# Building an antibody face for a charged helical site on an Ehrlichia synthase

## The site and the starting antibody

The target was the N-terminal MTTase domain of tRNA-2-methylthio-N(6)-dimethylallyladenosine synthase from Ehrlichia chaffeensis, an enzyme that modifies tRNA. The site is mostly helical, and its difficulty lies in its mixed charge. Lysines and arginines sit within a few residues of glutamates, with only a little greasy surface between them. A binder must place each charge opposite its partner, keep it away from its like, and still find something to bury.

Everything below was computed: a structure prediction model supplied the poses, and its score for the interface, not a laboratory assay, decided each outcome. Whether any of these antibodies really binds is unknown.

Residue numbers run sequentially along each chain as shown.

Target sequence: QGLYIKSYGCQMNVYDSLIMENIIKPLGFTVVNEPSEANIVILNTCHIREKASEKLYSELGKMRKIQETKDLTIVVAGCVAQAEGEQIFARAPFVDIVVGPQSIHTLPELIIKARR

Starting antibody, heavy then light variable domain: VH: QVQLTESGPGLVAPSQSLSITCTVSGFSLTRSSVHWVRQPPGKGLEWLVVIWSRGDTDYNSALKSRLSISKDNSKSQVFLKMNSLQTDDTAMYYCARGGTFDYWGQGTTLTVSS VL: DIELTQSPATLSVTPGDSVSLSCRASQSVENHLHWYQQKSHESPRLLIKYAKTLASGIPSRFSGSGSGTDFTLSINSVETEDFGMYFCQQDESDAYTFGGGTKLEIK

Predicted starting complex, target first:
């Protein structure tokens, strides 16, 4: 089972991405380099500029197309997740999990629930 | 045993509207998207529109003012409407299952002629 | 919109030849490039997804390569059933586009 994490922006996002990788791997996932090979995709963004928000939705559009071809759980993490919250579900209803930086430790439980 | 089947009027006069239906089986419209793609005689393929599993849509921007798509999940039907038909809308119209278009219908021919 | 340019427009070959068909994108589509075959009077048939992955039921003589803007469909030892039209298609953007096609015909 593949895990793909794409991080945008600052050094804090890189640190959070490493944490997320470490807490998800024990669920039986290995990191992959292409989202088309993944069963979990995490888009981890730093909300420094408004352009980061539009980049997120552009990337989510690409993930939606992959989700149509395979079992794919789509996660939005990072500062944008905290800042936009439920707006992410409104604009991208196909997203499975939205988690802010202070809640990344809950990802294993959220993933288990979303994947049943 | 995924199957898509298009049905439409065949011949339509200019300025009129097209309504064509894609009937699907072997998969659920609540789990998969459906696209419409057309092909003028002897020419290539042109993507028109998608209806996503949740009901939202994306349109070819050049045709968006004339197109609408809807579906009835319980009847496994997707409906395409195109207004203000012109002779250059003459083409084979296909529906295809979303993602990588792994299944296509046989197509239905639309001729726009007086 | 992302323009896909296929070359050559027509490729005339003898069964048994090996061939390569080109698709070039006007901007990067990463690996979001797919290939279809269309025989005369038939619907398109998916051959290759995500640049390199063979679709279900497609013979191994077909293969795909490339990423970004430059993509190739290869047919190793063309068979008589392979003659027809070949289209590339991208879905990296929300404006899905197809290439103009390459006709593979018997010499």
């Amino acid at each position: 089972q593949g895990l793909y994490i794409k991080s945008y922006g600052c050094q804090m996002n890189v640190y959070d991405s490493l944490i997320m990788e470490n807490i998800i791997k024990p669920l039986g996932f290995t990191v992959v380099n292409e989202p088309s090979e993944a069963n979990i995709v995490i888009l981890n963004t730093c909300h420094i500029r408004e352009k980061a928000s539009e980049k997120l939705y552009s990337e989510l559009g690409k993930m939606r197309k992959i989700q149509e071809t395979k079992d794919l759980t789509i996660v939005v993490a990072g500062c944008v997740a905290q800042a936009e919250g439920e707006q992410i579900f409104a604009r991208a209803p196909f997203v499975d999990i939205v988690v802010g930086p202070q809640s990344i430790h809950t990802l294993p439980e959220l993933i288990i629930k979303a994947r049943r | 045993q995924v199957q898509l089947t298009e049905s439409g009027p065949g011949l339509v006069a200019p300025s009129q509207s097209l309504s064509i239906t894609c009937t699907v089986s072997g998969f659920s419209l609540t789990r998969s998207s459906v696209h419409w793609v057309r092909q003028p005689p002897g020419k290539g393929l042109e993507w028109l529109v998608v209806i996503w599993s949740r009901g939202d849509t994306d349109y070819n921007s050049a045709l968006k003012s004339r197109l609408s798509i809807s579906k009835d999940n319980s009847k496994s039907q997707v409906f395409l409407k195109m207004n203000s038909l012109q002779t250059d809308d003459t083409a084979m119209y296909y529906c295809a299952r979303g993602g990588t278009f792994d299944y296509w219908g046989q197509g239905t021919t639309l001729t726009v002629s007086s | 919109d992302i323009e896909l340019t296929q070359s050559p427009a027509t490729l005339s070959v003898t069964p048994g030849d090996s061939v390569s068909l080109s698709c070039r994108a006007s901007q990067s589509v990463e690996n979001h490039l797919h290939w279809y075959q269309q025989k005369s009077h038939e619907s398109p048939r998916l051959l290759i997804k995500y640049a390199k992955t063979l679709a279900s039921g497609i013979p191994s003589r077909f293969s795909g390569s490339g990423s970004g803007t430059d993509f190739t469909l290869s047919i190793n030892s063309v068979e008589t059933e392979d003659f027809g039209m070949y289209f590339c298609q991208q879905d990296e953007s929300d404006a899905y586009t197809f290439g103009g096609g390459t006709k593979l015909e018997i010499k």

In the starting model, the heavy chain faced E68 and R64 on the target. Heavy-chain S33 hydrogen-bonded to E68, W52 lay against R64 and E68, D56 formed a salt bridge with R64, and R54 reached the backbone of P93. The light chain surrounded K62 and K65 with acids: E30 and E92 paired with K62, and D94 with K65. Light-chain H32 and Y50 covered I66, and N31 hydrogen-bonded to S36.

## The first loops, at E68 and S36

The first mutant carried the heavy-chain edit S32K. Benchmarked against the template, it was predicted to rank far higher for binding, and it became the new template. S32 had made only marginal contact with E68, whereas the K32 side chain hydrogen-bonded to that residue's backbone. The backbone of heavy-chain G99 also gained a hydrogen bond to E68. A longer, positively charged side chain probably suits this acidic spot better than a short neutral one.

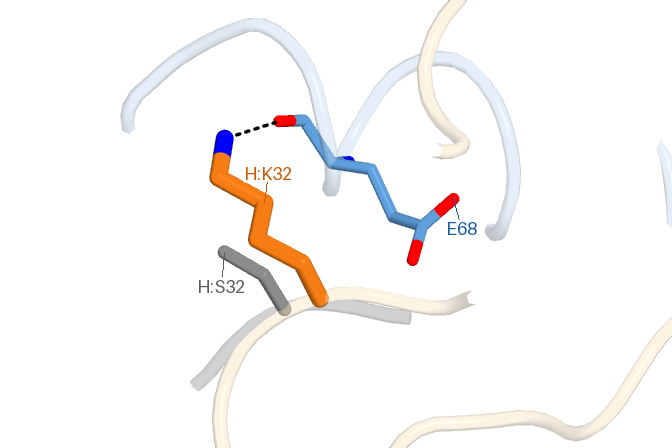
Close-up of heavy-chain S32K near target E68, with the old side chain in gray, the new one in orange and the target residue in blue. These views use one predicted model apiece and draw its polar contacts as dashes; a bond that most other predictions lack is treated as absent in the text.

The next mutant combined light-chain N31E and D91I. Computed for N31E/D91I: far weaker binding to the target, so the template stayed. In the template, N31 touched E34 and hydrogen-bonded to S36, while D91 lay against K65 and its backbone hydrogen-bonded to the same lysine. The model gave no dependable placement for either new residue. Plausibly, E31 brought a negative charge towards E34 while I91 removed one from beside K65, but the pair cannot be separated.

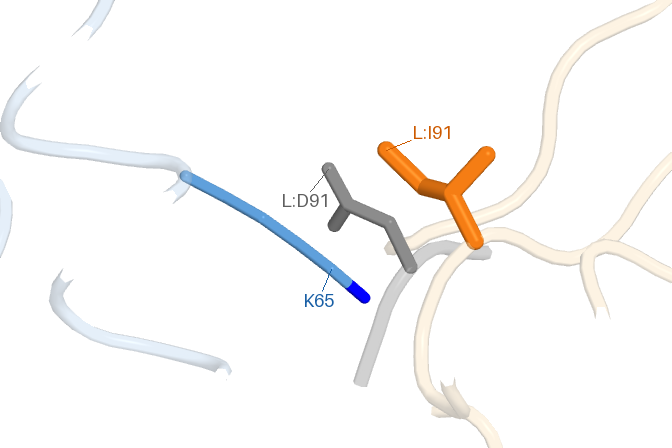
Close-up of light-chain D91I beside target K65.

Heavy-chain S33R and R54K came together in the following mutant. S33R/R54K on the target was a probable impairment, and a large one; the template was kept. Each new side chain found an acid, R33 pairing with E68 and K54 with D96. The whole pose shifted, however. K32 and G99 lost their hydrogen bonds to E68, and R54's contacts with P93 disappeared, while heavy-chain D58 and light-chain D94 formed new salt bridges with R64. One inference is that the larger side chain at position 33 did not fit the existing arrangement, so new charge pairs came at the expense of old contacts.

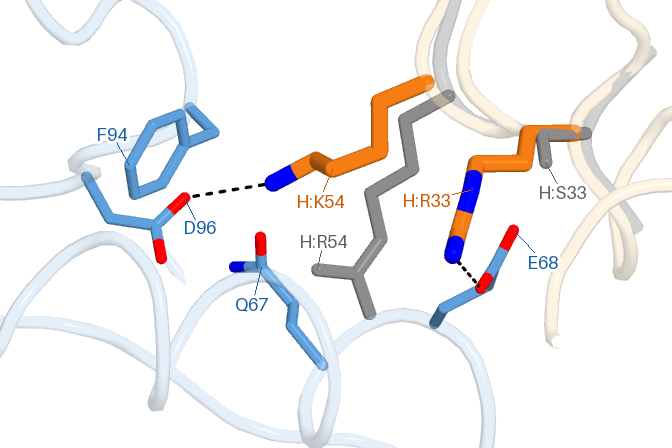
Close-up of heavy-chain S33R and R54K near target Q67, E68, F94 and D96, with the old binder laid onto the new pose.

Another mutant paired heavy-chain K32S with G98A. It was predicted to bind the target less avidly than the template, which remained in place. K32S restored the original serine and gave up the side-chain hydrogen bond to E68's backbone. A98, like G98, made only slight contact, now with T69 as well as E68. Heavy-chain S53 gained a hydrogen bond to E68, but S33's side chain and G99's backbone lost theirs. The decline fits the earlier gain from K32, though G98A may have contributed.

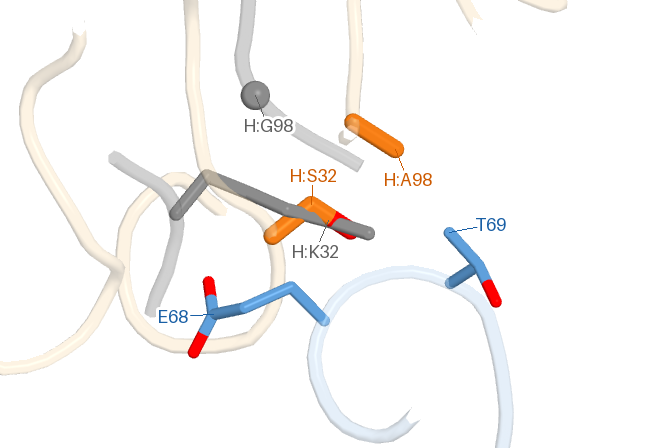
Close-up of heavy-chain K32S and G98A near target E68 and T69.

## The third loops, over K65 and E68

Light-chain A95P was a single edit. This variant was predicted to lose affinity by a wide margin, and the template was unchanged. A95 had no lasting contact with the target, and P95 could not be placed reliably, so the contacts do not explain the result. Proline is stiffer than alanine and may have disturbed the loop that holds neighbouring D94 and Y96 against K65.

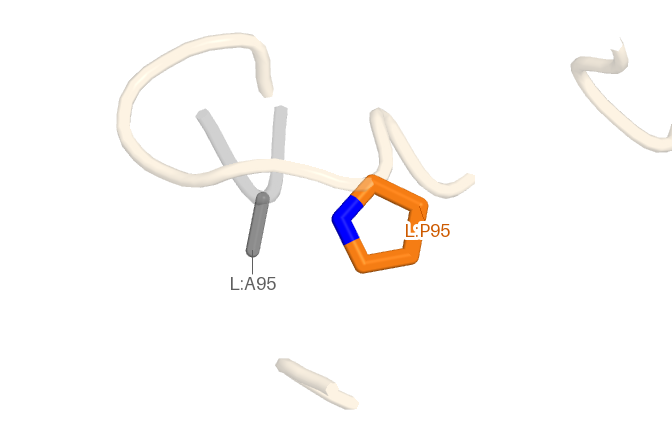
Close-up of light-chain A95P, with no target residue near enough to be drawn.

Heavy-chain G99K was also tested alone. The variant was predicted to be a far weaker binder than the template, so it was not carried forward. G99 had met E68 through a backbone hydrogen bond, and the model offered no trustworthy position for K99. Opposite charge alone would seem to favor lysine near E68; the likelier obstacle is its bulk where glycine had none.

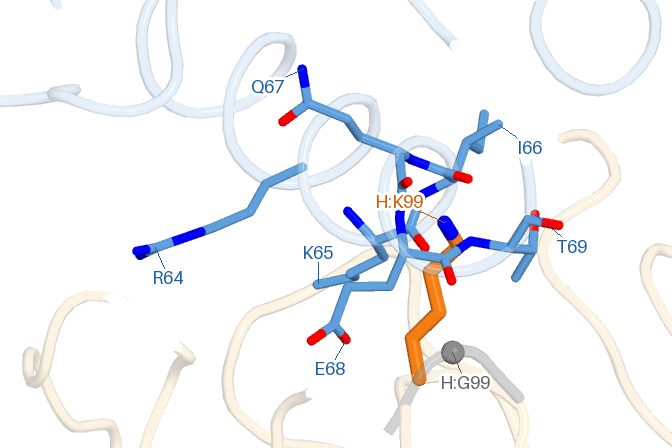
Close-up of heavy-chain G99K near target R64, K65, I66, Q67, E68 and T69, with the variant laid onto the earlier pose.

Light-chain N31L and S93R formed the next pair. Benchmarked against the template, the N31L/S93R variant was predicted to rank far lower for binding, and the template stood. N31 had touched E34 and hydrogen-bonded to S36; S93 had used its backbone to hydrogen-bond to K65. Neither replacement settled into a reliable pose. Leucine cannot replace asparagine's polar contact, and arginine adds positive charge near a lysine. Either could have done the harm.

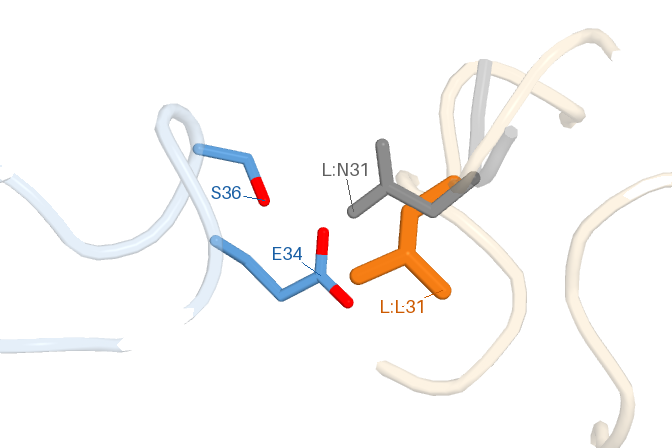
Close-up of light-chain N31L near target E34 and S36, with the variant laid onto the earlier pose.

The edit G98Y then changed the heavy-chain glycine beside G99. Computed for G98Y: far weaker binding to the target, with no change of template. G98 had only grazed E68, and Y98 had no well-defined placement. Little direct contact was at stake, so a bulky ring crowding this close-fitting loop is a reasonable guess, not a demonstrated cause.

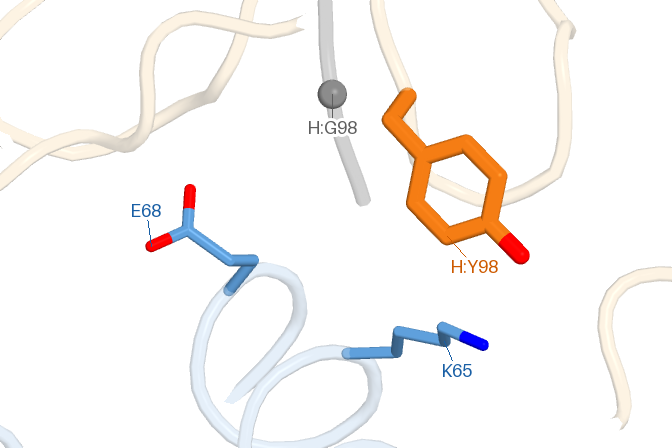
Close-up of heavy-chain G98Y near target K65 and E68.

D91L returned to the light-chain position beside K65, this time as a lone edit. D91L on the target was a probable impairment, again large, and the template was retained. L91 kept both recorded contacts, the backbone hydrogen bond to K65 and the packing against it. The contact list therefore does not account for the drop. What did change was charge: leucine lacks the aspartate's negative charge next to a lysine, which is the likeliest reason.

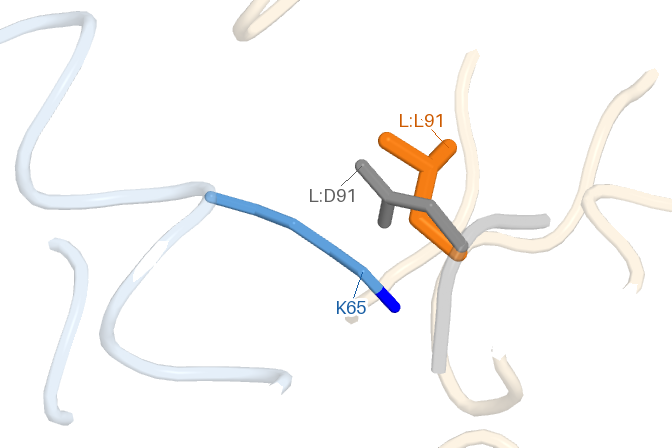
Close-up of light-chain D91L beside target K65.

## The aromatic patches around I66 and R64

Two light-chain edits, H32D and Y50T, came together in this mutant. It was predicted to bind the target far less avidly than the template, which was not replaced. H32 had rested on K62 and I66, and Y50 on S36 and I66. Neither D32 nor T50 was placed with confidence. Both edits removed a ring from the greasy patch at I66, a probable cost, but their separate effects are unknown.

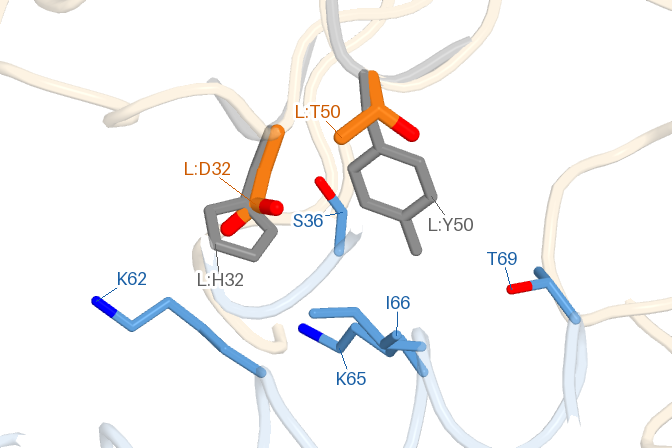
Close-up of light-chain H32D and Y50T near target S36, K62, K65, I66 and T69, with the variant laid onto the earlier pose.

Heavy-chain G99R put the other long basic side chain at position 99. This variant was predicted to lose affinity, and by a large amount, so the template held. The starting contact was again G99's backbone hydrogen bond to E68, and the model could not position R99 dependably. As with lysine, size looks like the problem: a favorable charge near E68 did not compensate.

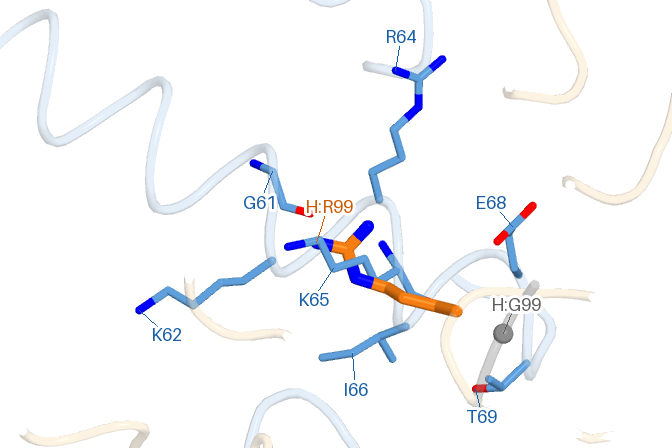
Close-up of heavy-chain G99R near target G61, K62, R64, K65, I66, E68 and T69, with the variant laid onto the earlier pose.

Heavy-chain W52Y exchanged one aromatic residue for a smaller one. The variant was predicted to be a far weaker binder than the template, which stayed as it was. W52 had spread across R64, K65 and E68, while Y52 had no dependable pose. Tyrosine is still aromatic, so tryptophan's greater surface probably mattered here.

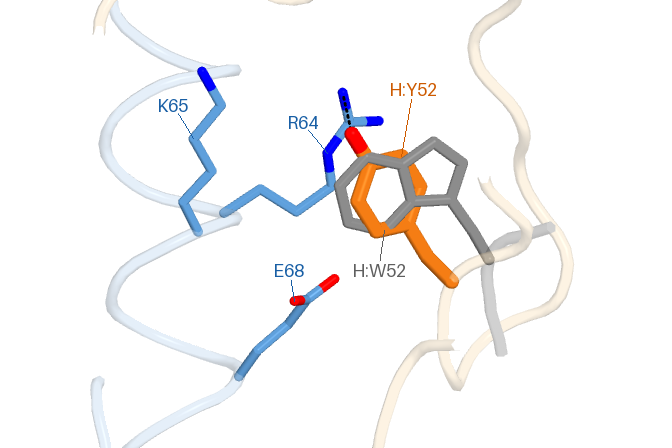
Close-up of heavy-chain W52Y near target R64, K65 and E68.

## The charged rim, from K65 and R64 to E37

Heavy-chain G99V was joined by light-chain D94N. Benchmarked against the template, the G99V/D94N variant was predicted to rank lower for binding, and it was set aside. V99 lost the backbone hydrogen bond to E68 and lay against K65 instead. N94 still hydrogen-bonded to K65 but no longer offered a salt bridge. The pose shifted as well: heavy-chain S53 gained hydrogen bonds to E68, while K32 and S33's side chain lost theirs and R54 left P93. Added bulk at 99 and lost charge at 94 are both plausible causes.

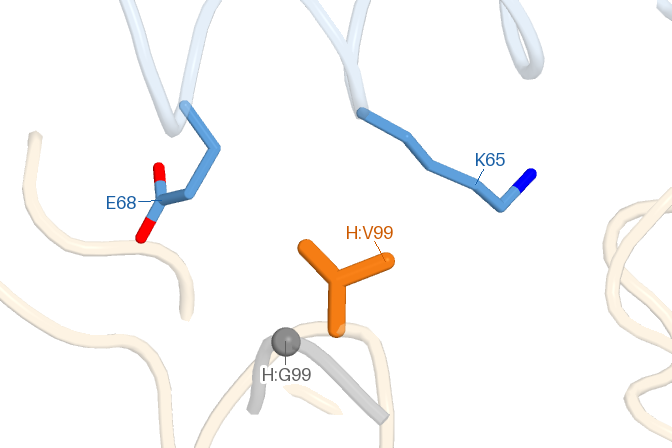
Close-up of heavy-chain G99V near target K65 and E68, with the old binder laid onto the new pose.

D94N appeared again, now with heavy-chain T57K. Computed for T57K/D94N: far weaker binding to the target, and the template carried on. Neither T57 nor K57 made a lasting contact with the target. At position 94, the salt bridge to K65 again became a hydrogen bond. Losing that charge may have hurt, but the contacts do not show what K57 contributed.

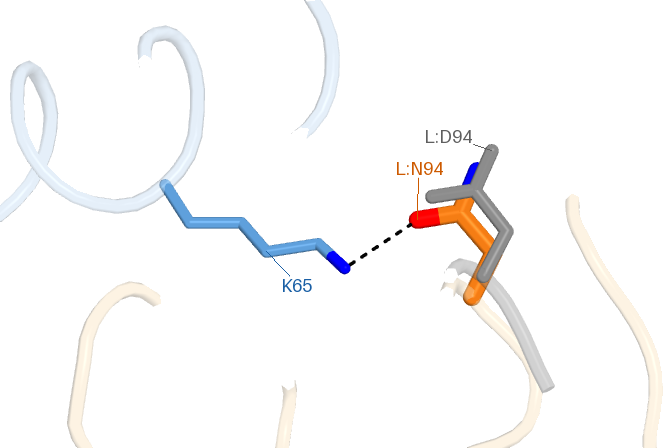
Close-up of light-chain D94N beside target K65.

Heavy-chain K32R and D56S made up the following mutant. K32R/D56S on the target was a probable impairment, and the template was kept. R32 preserved the side-chain hydrogen bond to E68's backbone and also lay against E68. S56 kept a hydrogen bond to R64 but gave up the salt bridge that D56 had made. The lost charge at 56 is the more visible deficit, though the pairing leaves arginine at 32 unjudged.

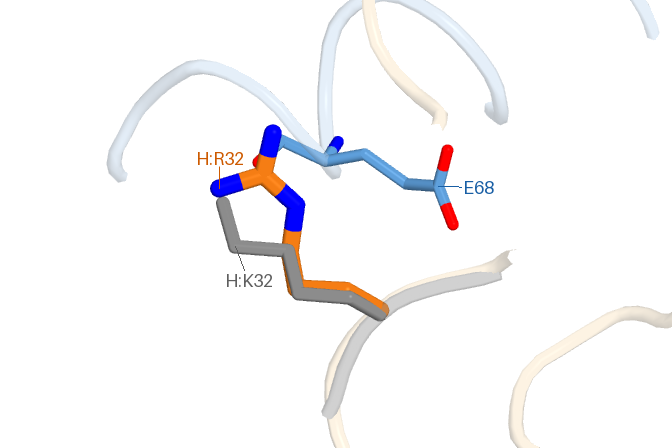
Close-up of heavy-chain K32R near target E68.

The next mutant combined heavy-chain T100S with light-chain N31R. It was predicted to bind the target more avidly than the template, and it became the new template. S100, like T100, made only slight contact with T69. R31 gave up the hydrogen bond to S36, kept its contact with E34 and formed a salt bridge with E37. Light-chain Y50 also gained a hydrogen bond to the backbone of I66. A positive charge among these glutamates is the probable benefit, but no mutant tested N31R without T100S.

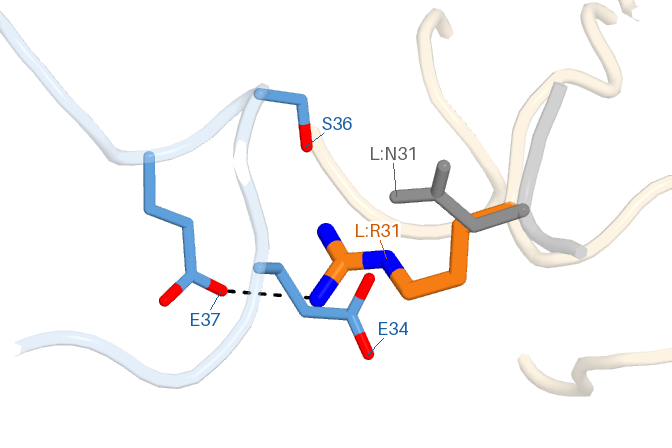
Close-up of light-chain N31R near target E34, S36 and E37.

That mutant was the best design overall. It differed from the starting antibody by heavy-chain S32K and T100S and light-chain N31R, and was predicted to bind far better than the start. Its modelled interface carried only moderate confidence.

Final antibody, heavy then light variable domain: VH: QVQLTESGPGLVAPSQSLSITCTVSGFSLTRKSVHWVRQPPGKGLEWLVVIWSRGDTDYNSALKSRLSISKDNSKSQVFLKMNSLQTDDTAMYYCARGGSFDYWGQGTTLTVSS VL: DIELTQSPATLSVTPGDSVSLSCRASQSVERHLHWYQQKSHESPRLLIKYAKTLASGIPSRFSGSGSGTDFTLSINSVETEDFGMYFCQQDESDAYTFGGGTKLEIK

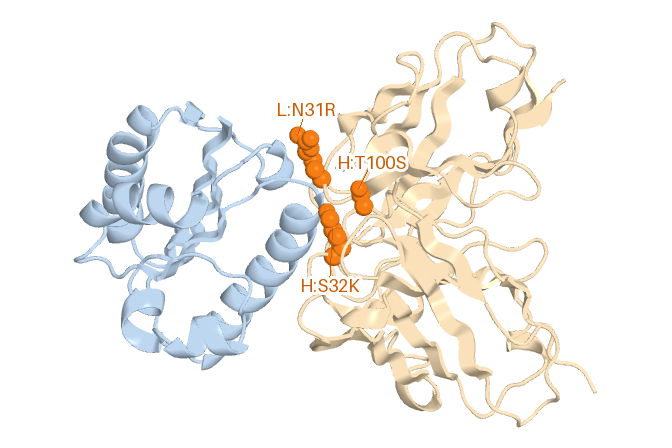
The whole final complex, with the target in pale blue, the binder in pale orange and the side chains that differ from the start as orange spheres.

## What this target wants from a binder

The predictions favor matching the site's charges one by one. Around target K65, they favor an acid at light-chain D91, the clearest case because D91L failed alone while keeping its contacts. D94 probably belongs with it, although D94N was only ever tested alongside another edit. E30 and E92 appear to serve K62 in the same way, but neither was varied.

Near target E68, lysine at heavy-chain 32 was favored over serine; arginine remains unresolved. Near E34 and E37, arginine at light-chain 31 looks promising, while glutamate and leucine appeared only in pairs that fared far worse. An acid at heavy-chain 56 suits R64, again on paired evidence.

The predictions also favor broad aromatic cover. Heavy-chain W52 should stay tryptophan, since even tyrosine fell far short. Light-chain H32 and Y50 seem worth keeping over I66, though they were changed only together.

Finally, keep the heavy-chain third loop slim. Lysine and arginine each failed at G99, and valine fared poorly in a pair. Tyrosine failed at G98, while alanine there was never isolated. Avoid proline at light-chain 95, and treat heavy-chain S33 and R54 cautiously: their joint replacement gained salt bridges, yet the predicted binding was far weaker. New charge pairs are worth little here if they displace the contacts already holding E68 and P93.